Designing a minibinder for an AraC effector-binding domain

A phenylalanine on one of the target's helices marks this site, which also takes in hydrophobic neighbours, charged strands and a helix bearing glutamine and asparagine. The target is an AraC effector-binding domain-containing protein from Bacillales, and the binder has three helices and 68 residues. All structures and binding outcomes here are computed, not measured.

Target: MTGTIVRLPEKHFIGMSFSGSFQTLIAGMPGHWGDFLKRQDEIAQVIEPTVRYDISDENRSFQMHTEYVAVEVENFAHIPQKMVGFTIPARTYAKFTHVGPMTQVQNTYTQLFQWLHAQGLQMDESALRLERYDERYIPSMHAADRVENTYEIFIPLLDK

Starting binder: SRVAELRARLRRLVLQVAERADERGPPPGAREALHVFYPIAVDEDASEEEVEAALRAIKDHFPDYLDE

Modelled complex:
Amino acid sequence: MTGTIVRLPEKHFIGMSFSGSFQTLIAGMPGHWGDFLKRQDEIAQVIEPTVRYDISDENRSFQMHTEYVAVEVENFAHIPQKMVGFTIPARTYAKFTHVGPMTQVQNTYTQLFQWLHAQGLQMDESALRLERYDERYIPSMHAADRVENTYEIFIPLLDK
Amino acid sequence: SRVAELRARLRRLVLQVAERADERGPPPGAREALHVFYPIAVDEDASEEEVEAALRAIKDHFPDYLDE
């Protein structure tokens, strides 16, 4: 597996946030995507209507995790009830693509961190990791075992 | 049923990995992987083949987080 170094511009998001221990987030996960998919049409200023993000803030030191299921928007002129708006600054990522059954995502992550290490690159654990989903795989809607399932992983990089 | 028993086993393994990850820190990519396994474990419509594949995968990926 080979990554690509990319710089993403500043991005604005509207979506739903979920926080808790690792166990709490895992147990709630089947509902989180479903809840967002039911309400995503309430967001009017979406930049890419078929693209959704799972955005992760994992601070290992505190064992508190926050996940956002969100879409990129032009602005925060209207934020639906019980949703949040937030901004991720421009920064550099290593981009990787997963292709295959979703039960194989751990293999993808193992390989991407091996690739980062081989390149002398390091994840910035204080920054947000992005997972970008489009029509090739929609969590909660598409079967997880499809061999054509495809999505993109963006690992925020430490500046050396 | 057999598939219900397999789902219950998968659910127990997912929650065990998640508990051990809270105790020791998760390995890289663990949250994303368990995000896939847990929905299968609670899906009444999951096929026996899908659940068996998930059981094999969780054991292969997290051997240090599971009791034998």
């Amino acid at each position: 597996m080979t990554g690509t170094i990319v710089r993403l511009p500043e991005k604005h998001f509207i979506g739903m946030s979920f926080s808790g221990s690792f166990q709490t987030l895992i147990a709630g996960m089947p509902g989180h995507w479903g809840d967002f998919l039911k309400r995503q049409d309430e967001i009017a200023q979406v930049i890419e209507p078929t693209v959704r993000y799972d955005i992760s803030d994992e601070n290992r030191s505190f064992q508190m995790h926050t996940e956002y299921v969100a879409v990129e928007v032009e602005n925060f002129a209207h934020i639906p009830q019980k949703m949040v708006g937030f901004t991720i600054p421009a920064r550099t990522y290593a981009k990787f693509t997963h292709v295959g059954p979703m039960t194989q995502v751990q293999n993808t992550y193992t390989q991407l961190f091996q690739w980062l290490h081989a390149q002398g690159l390091q994840m910035d654990e204080s920054a947000l990791r992005l997972e970008r989903y489009d029509e090739r795989y929609i969590p909660s809607m598409h079967a997880a075992d499809r061999v054509e399932n495809t999505y993109e992983i963006f690992i925020p990089l430490l500046d050396k | 049923s057999r598939v219900a028993e397999l789902r219950a086993r998968l659910r127990r393994l997912v929650l065990q990995v998640a508990e051990r990850a809270d105790e020791r820190g998760p390995p890289p990519g663990a949250r994303e992987a368990l995000h896939v396994f847990y929905p299968i474990a609670v899906d009444e419509d999951a096929s026996e083949e899908e659940v068996e594949a998930a059981l094999r995968a969780i054991k292969d990926h997290f051997p240090d987080y599971l009791d034998e």

Each design mutates the working design, meaning the best so far. Mutated residues are the binder's, and the partners they touch are the target's.

1. Do tryptophan in place of Val14 and phenylalanine in place of Glu32 leave binding unchanged? Val14, in helix 1, grazes Ile26; Glu32, in helix 2, pairs with Arg129 and lies against Tyr109 and Glu131. Prediction: no, binding goes down. No reliable pose emerges, so either bulky ring could be responsible.

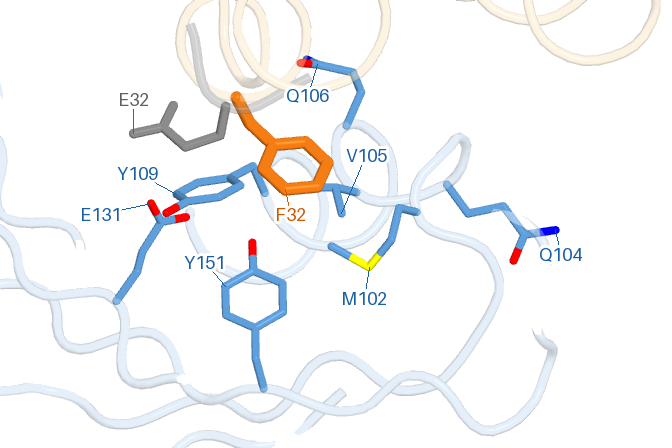
Phenylalanine (orange) in place of Glu32 (gray), overlaid on the earlier pose, with target Tyr109 and Glu131 (blue). Here and below, any dashes link polar atoms that lie close in one sampled model; only those that persist from model to model count as bonds in the text.

2. Do glutamine in place of Pro28 and arginine in place of Glu32 undermine the working design? Pro28, in a loop, touches Phe113; Glu32 pairs with Arg129 but sits near like-charged Glu131. Prediction: no, they improve it greatly, and both are kept. Gln28 touches Arg60 and Phe113, and its backbone hydrogen-bonds to Gln106. Arg32 forms salt bridges with Asp54 and Glu131 and hydrogen-bonds to Tyr133. A positive charge probably suits this acidic patch, though neither mutation is tested alone.

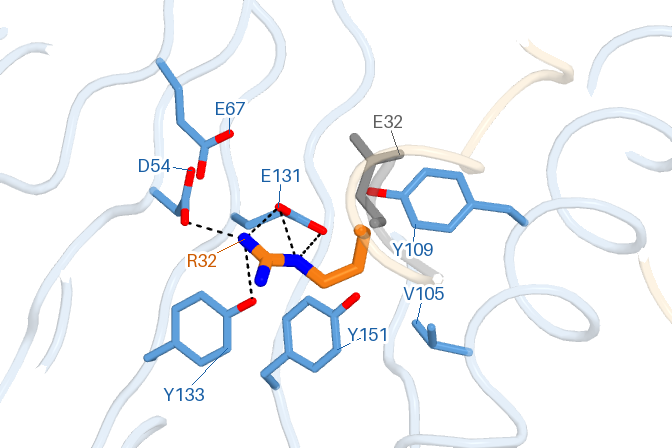
Arginine in place of Glu32, with target Asp54, Glu131 and Tyr133.

3. Does aspartate in place of His61 reduce affinity? His61, in helix 3, rests on Gln106 and hydrogen-bonds to Asn107. Prediction: yes, affinity seems to fall sharply. Asp61 still meets Gln106 but loses the Asn107 bond, perhaps for lack of reach, and binder Arg31 loses a salt bridge to Asp57.

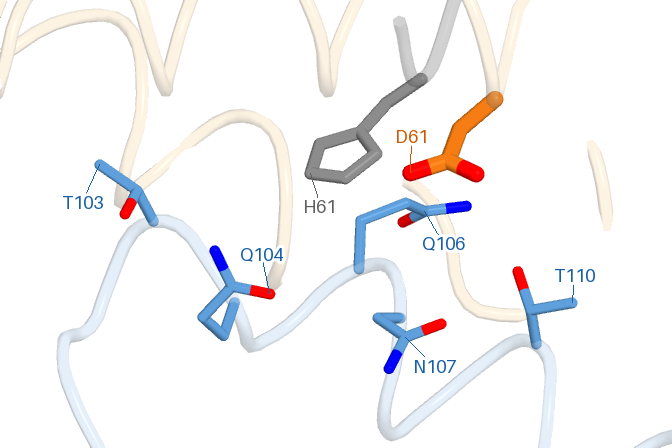
Aspartate in place of His61, with target Gln106 and Asn107.

4. How do glutamine in place of Glu19 and tryptophan in place of Pro26 alter recognition? Glu19, in helix 1, touches Gln23; the loop's Pro26 touches Phe22 and Arg60. Prediction: recognition worsens greatly. Gln19 hardly reaches Gln23. Trp26 still meets both partners, but binder Ala21 and Asp22 lose contacts with Phe22, suggesting a disturbed helix end.

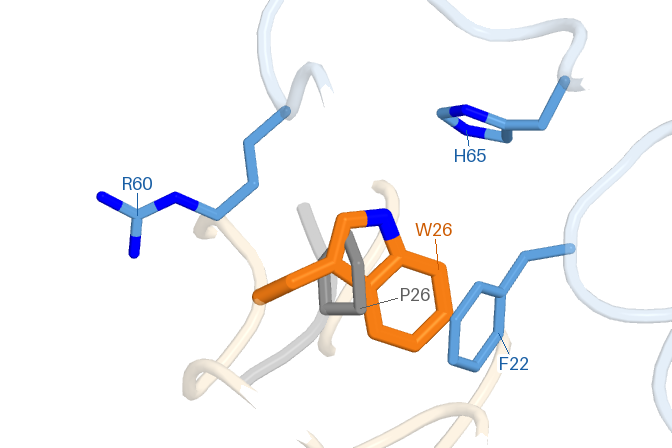
Tryptophan in place of Pro26, with target Phe22, Arg60 and His65.

5. Do serine in place of Asp22 and valine in place of Tyr38 leave binding unchanged? Asp22, in helix 1, hydrogen-bonds to the backbone of Phe22 and Gln23; Tyr38, in helix 2, covers Ile26, Ala27 and Pro30. Prediction: no, binding drops steeply. The complex cannot be modelled with confidence; either smaller side chain may fall short of its partners.

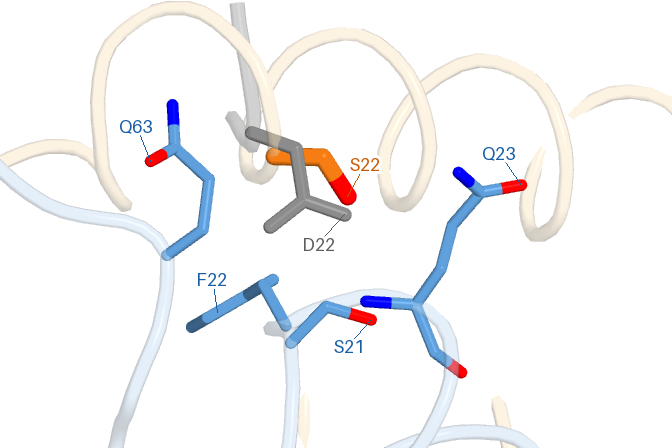
Serine in place of Asp22, overlaid on the earlier pose, with target Phe22 and Gln23.

6. Does aspartate in place of Pro26 undermine the working design? The proline lies against Phe22 and Arg60. Prediction: yes, severely, leaving no dependable pose. This lone mutation suggests that proline's rigidity, or its nonpolar ring beside Phe22, matters.

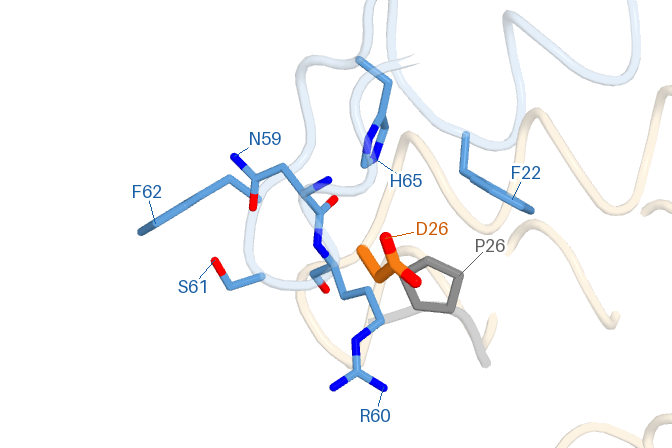
Aspartate in place of Pro26, overlaid on the earlier pose, with target Phe22 and Arg60.

7. Do glutamate in place of Asp22 and glycine in place of Pro39 reduce affinity? Asp22 holds the backbone of Phe22 and Gln23; Pro39, in helix 2, touches Pro30. Prediction: no, affinity seems to rise greatly, and both are kept. Glu22 rests on Phe22 and hydrogen-bonds to Gln23, while Gly39 only brushes Pro30. Binder Ala33, Ile40 and Glu50 gain packing against Gln106, Ala144 and Asp145, respectively. Removing proline may let the helix settle, but glutamate's reach could matter as much.

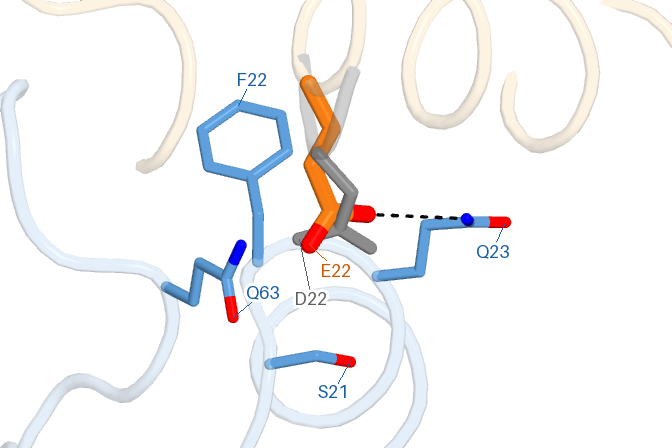
Glutamate in place of Asp22, with target Phe22 and Gln23.

8. How does isoleucine in place of His35 alter recognition? His35, in helix 2, touches Met29. Prediction: recognition improves, and the mutation is kept. Ile35 contacts Ile26, Met29 and Pro30, a hydrophobic patch that probably prefers a branched hydrocarbon to a polar ring.

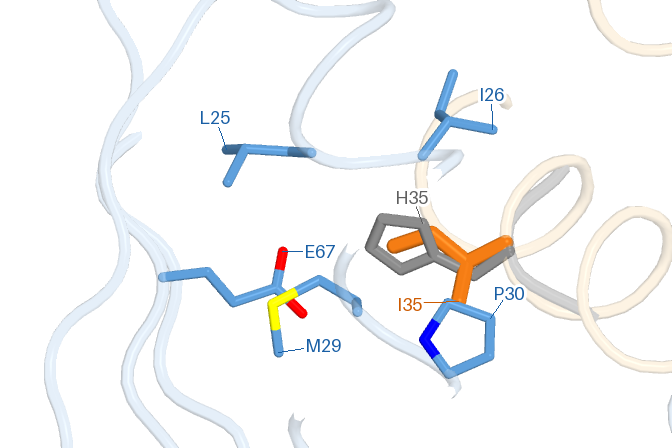
Isoleucine in place of His35, with target Ile26, Met29 and Pro30.

9. Do proline in place of Gly29 and isoleucine in place of Ala57 leave binding unchanged? The loop's Gly29 skims Gln106 and Tyr109; Ala57, in helix 3, touches Thr103. Prediction: no, binding goes down. Pro29 meets Tyr109 and Phe113, and Ile57 stays against Thr103, but binder Gln28 and Ala30 lose their backbone hydrogen bonds to Gln106. The added packing may not repay that loss.

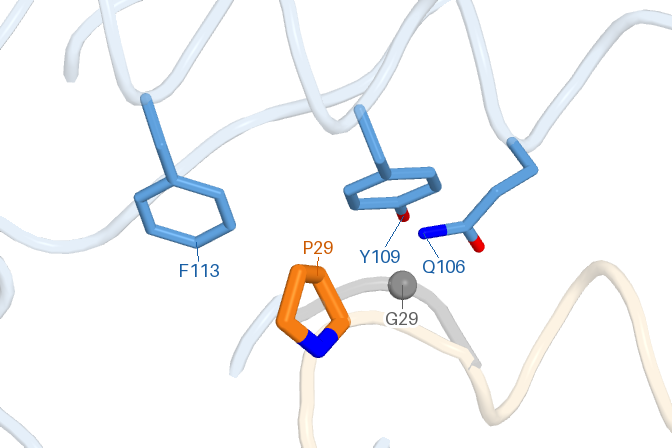
Proline in place of Gly29, with target Gln106, Tyr109 and Phe113.

10. Do asparagine in place of Leu15 and histidine in place of Phe37 undermine the working design? Leu15, in helix 1, grazes Gln23; Phe37, in helix 2, rests on Thr103. Prediction: yes, badly, and the pose becomes uncertain. Both mutations add polarity, which might weaken the interface or the binder's own core.

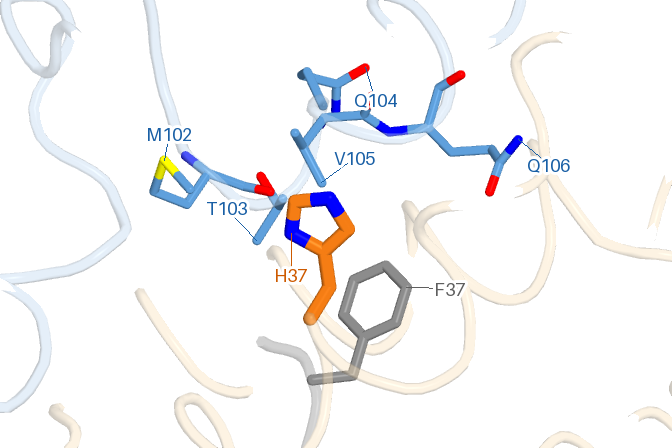
Histidine in place of Phe37, overlaid on the earlier pose, with target Thr103.

11. Do aspartate in place of Glu19 and arginine in place of Ala30 reduce affinity? Glu19 touches Gln23; Ala30, in helix 2, bonds to Gln106 through its backbone. Prediction: yes, affinity seems to fall steeply. The binder shifts, and neither new residue holds a lasting contact. Arginine may be too large here, or aspartate too short.

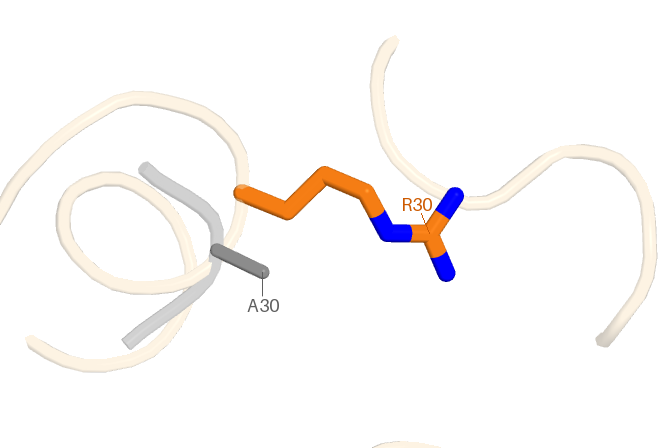
Arginine in place of Ala30, with the old binder overlaid on the new pose and no target residue close enough to draw.

12. How do valine in place of Tyr38 and leucine in place of Glu50 alter recognition? Tyr38 covers Ile26 and Ala27; Glu50, in helix 3, bonds to the backbone of Ala144, beside like-charged Asp145. Prediction: recognition worsens greatly, with no trustworthy pose. Both designs containing Val38 fare poorly, which implicates the lost ring without isolating it.

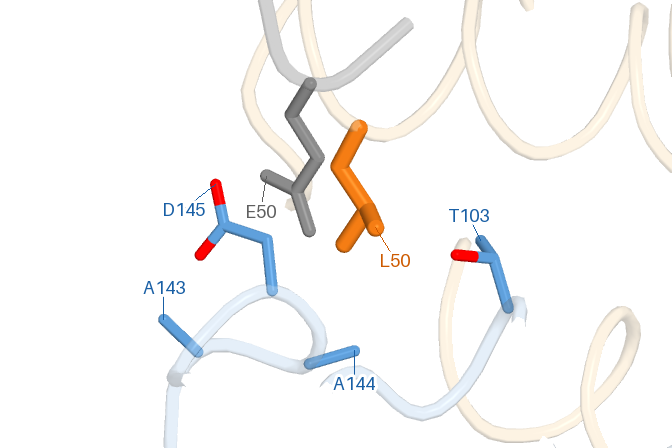
Leucine in place of Glu50, with target Ala144 and Asp145.

13. Do leucine in place of Gly39 and valine in place of Phe62 leave binding unchanged? Gly39 brushes Pro30; Phe62, just past helix 3, leans on Gln106. Prediction: no, binding drops sharply. Without a reliable pose, crowding at Pro30 and lost packing at Gln106 remain guesses.

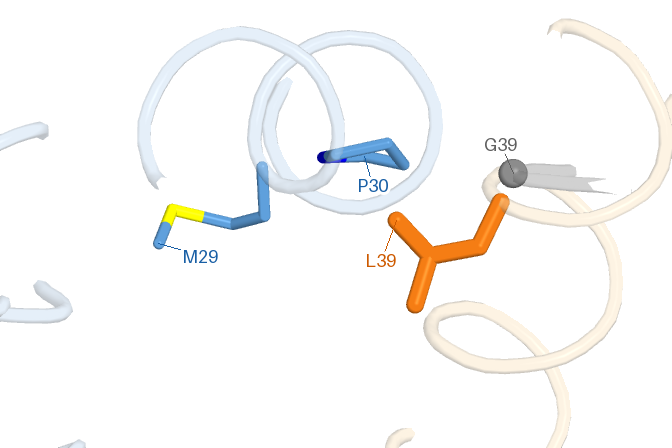
Leucine in place of Gly39, overlaid on the earlier pose, with target Met29 and Pro30.

14. Do valine in place of Ala54 and alanine in place of Phe62 undermine the working design? Ala54, in helix 3, scarcely reaches Thr103; Phe62 touches Gln106. Prediction: yes, they weaken it. Val54 adds no contact, Ala62 leaves Gln106, and binder Glu22, Arg31 and Glu50 each lose a hydrogen bond. The ring may help steady the wider interface.

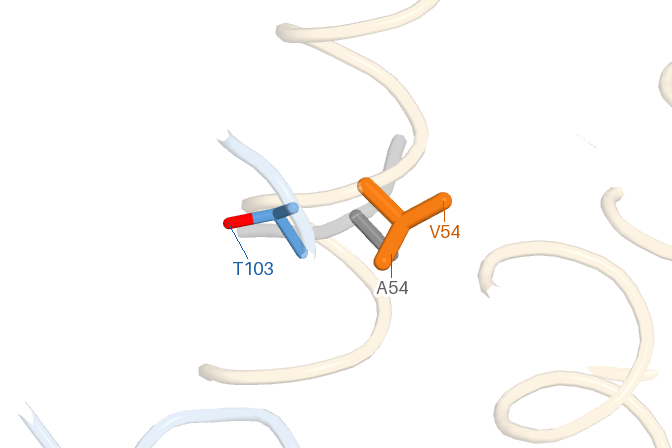
Valine in place of Ala54, with target Thr103.

15. Do tyrosine in place of Glu19 and serine in place of Ala54 reduce affinity? Glu19 touches Gln23, and Ala54 skims Thr103. Prediction: no, affinity seems steady, and the working design stays as it is. The replacements make similar contacts, suggesting some tolerance here, although binder Glu50 loses its Ala144 bond and Ala57 its Thr103 contact.

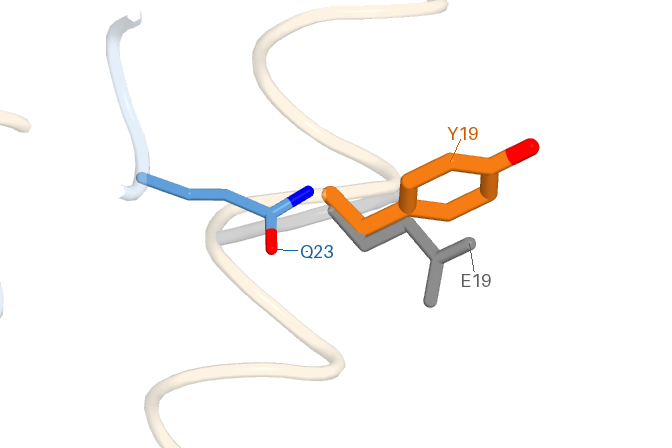
Tyrosine in place of Glu19, with target Gln23.

16. How do leucine in place of Ile35 and leucine in place of Phe62 alter recognition? Ile35 spans Ile26, Met29 and Pro30; Phe62 rests on Gln106. Prediction: recognition worsens greatly. Leu35 misses Pro30, Leu62 hardly meets Gln106, and binder His61 loses its bond to the Thr103 backbone. Shape seems to matter beyond hydrophobicity, at one position or both.

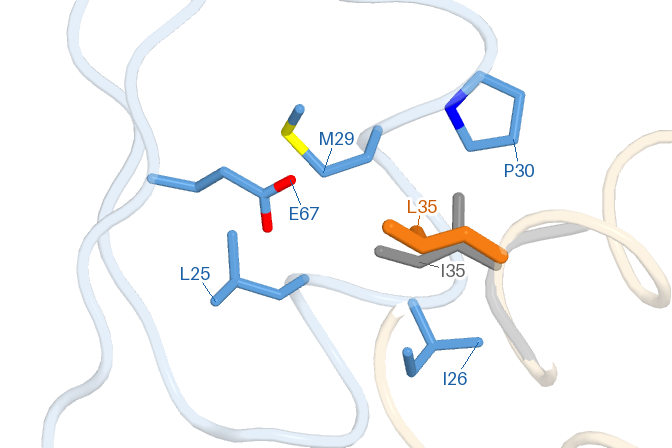
Leucine in place of Ile35, with target Ile26, Met29 and Pro30.

Design 8 is the best overall. It carries Glu22, Gln28, Arg32, Ile35 and Gly39, has a confidently modelled interface, and is predicted to bind far better than the start.

Final binder: SRVAELRARLRRLVLQVAERAEERGPPQGARRALIVFYGIAVDEDASEEEVEAALRAIKDHFPDYLDE

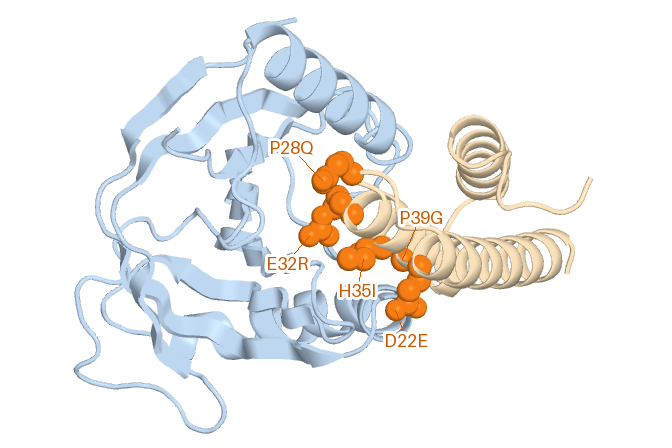
The final complex, with the target pale blue, the binder pale orange and the side chains changed from the start as orange spheres.

The predictions favor a binder whose second helix matches both charge and shape. Arg31 and Arg32 face the target's acidic strands, between them pairing with Asp54, Glu67 and Glu131. Nonpolar Leu34, branched Ile35 and aromatic Tyr38 cover the target's hydrophobic stretch from Phe22 to Pro30, with glycine favored at binder position 39.

On one flank, the predictions favor a rigid Pro26 against target Phe22 and a long, acidic Glu22 bonding to Gln23. On the other, they favor hydrogen-bonding His61, aromatic Phe62 and the backbone of Gln28 and Ala30, all gathered around target Gln106.

They argue most directly against aspartate at binder positions 26 and 61. Paired mutations also caution against shrinking Tyr38 or Phe62, adding bulk at positions 29, 30 or 39, and making Leu15 and Phe37 polar.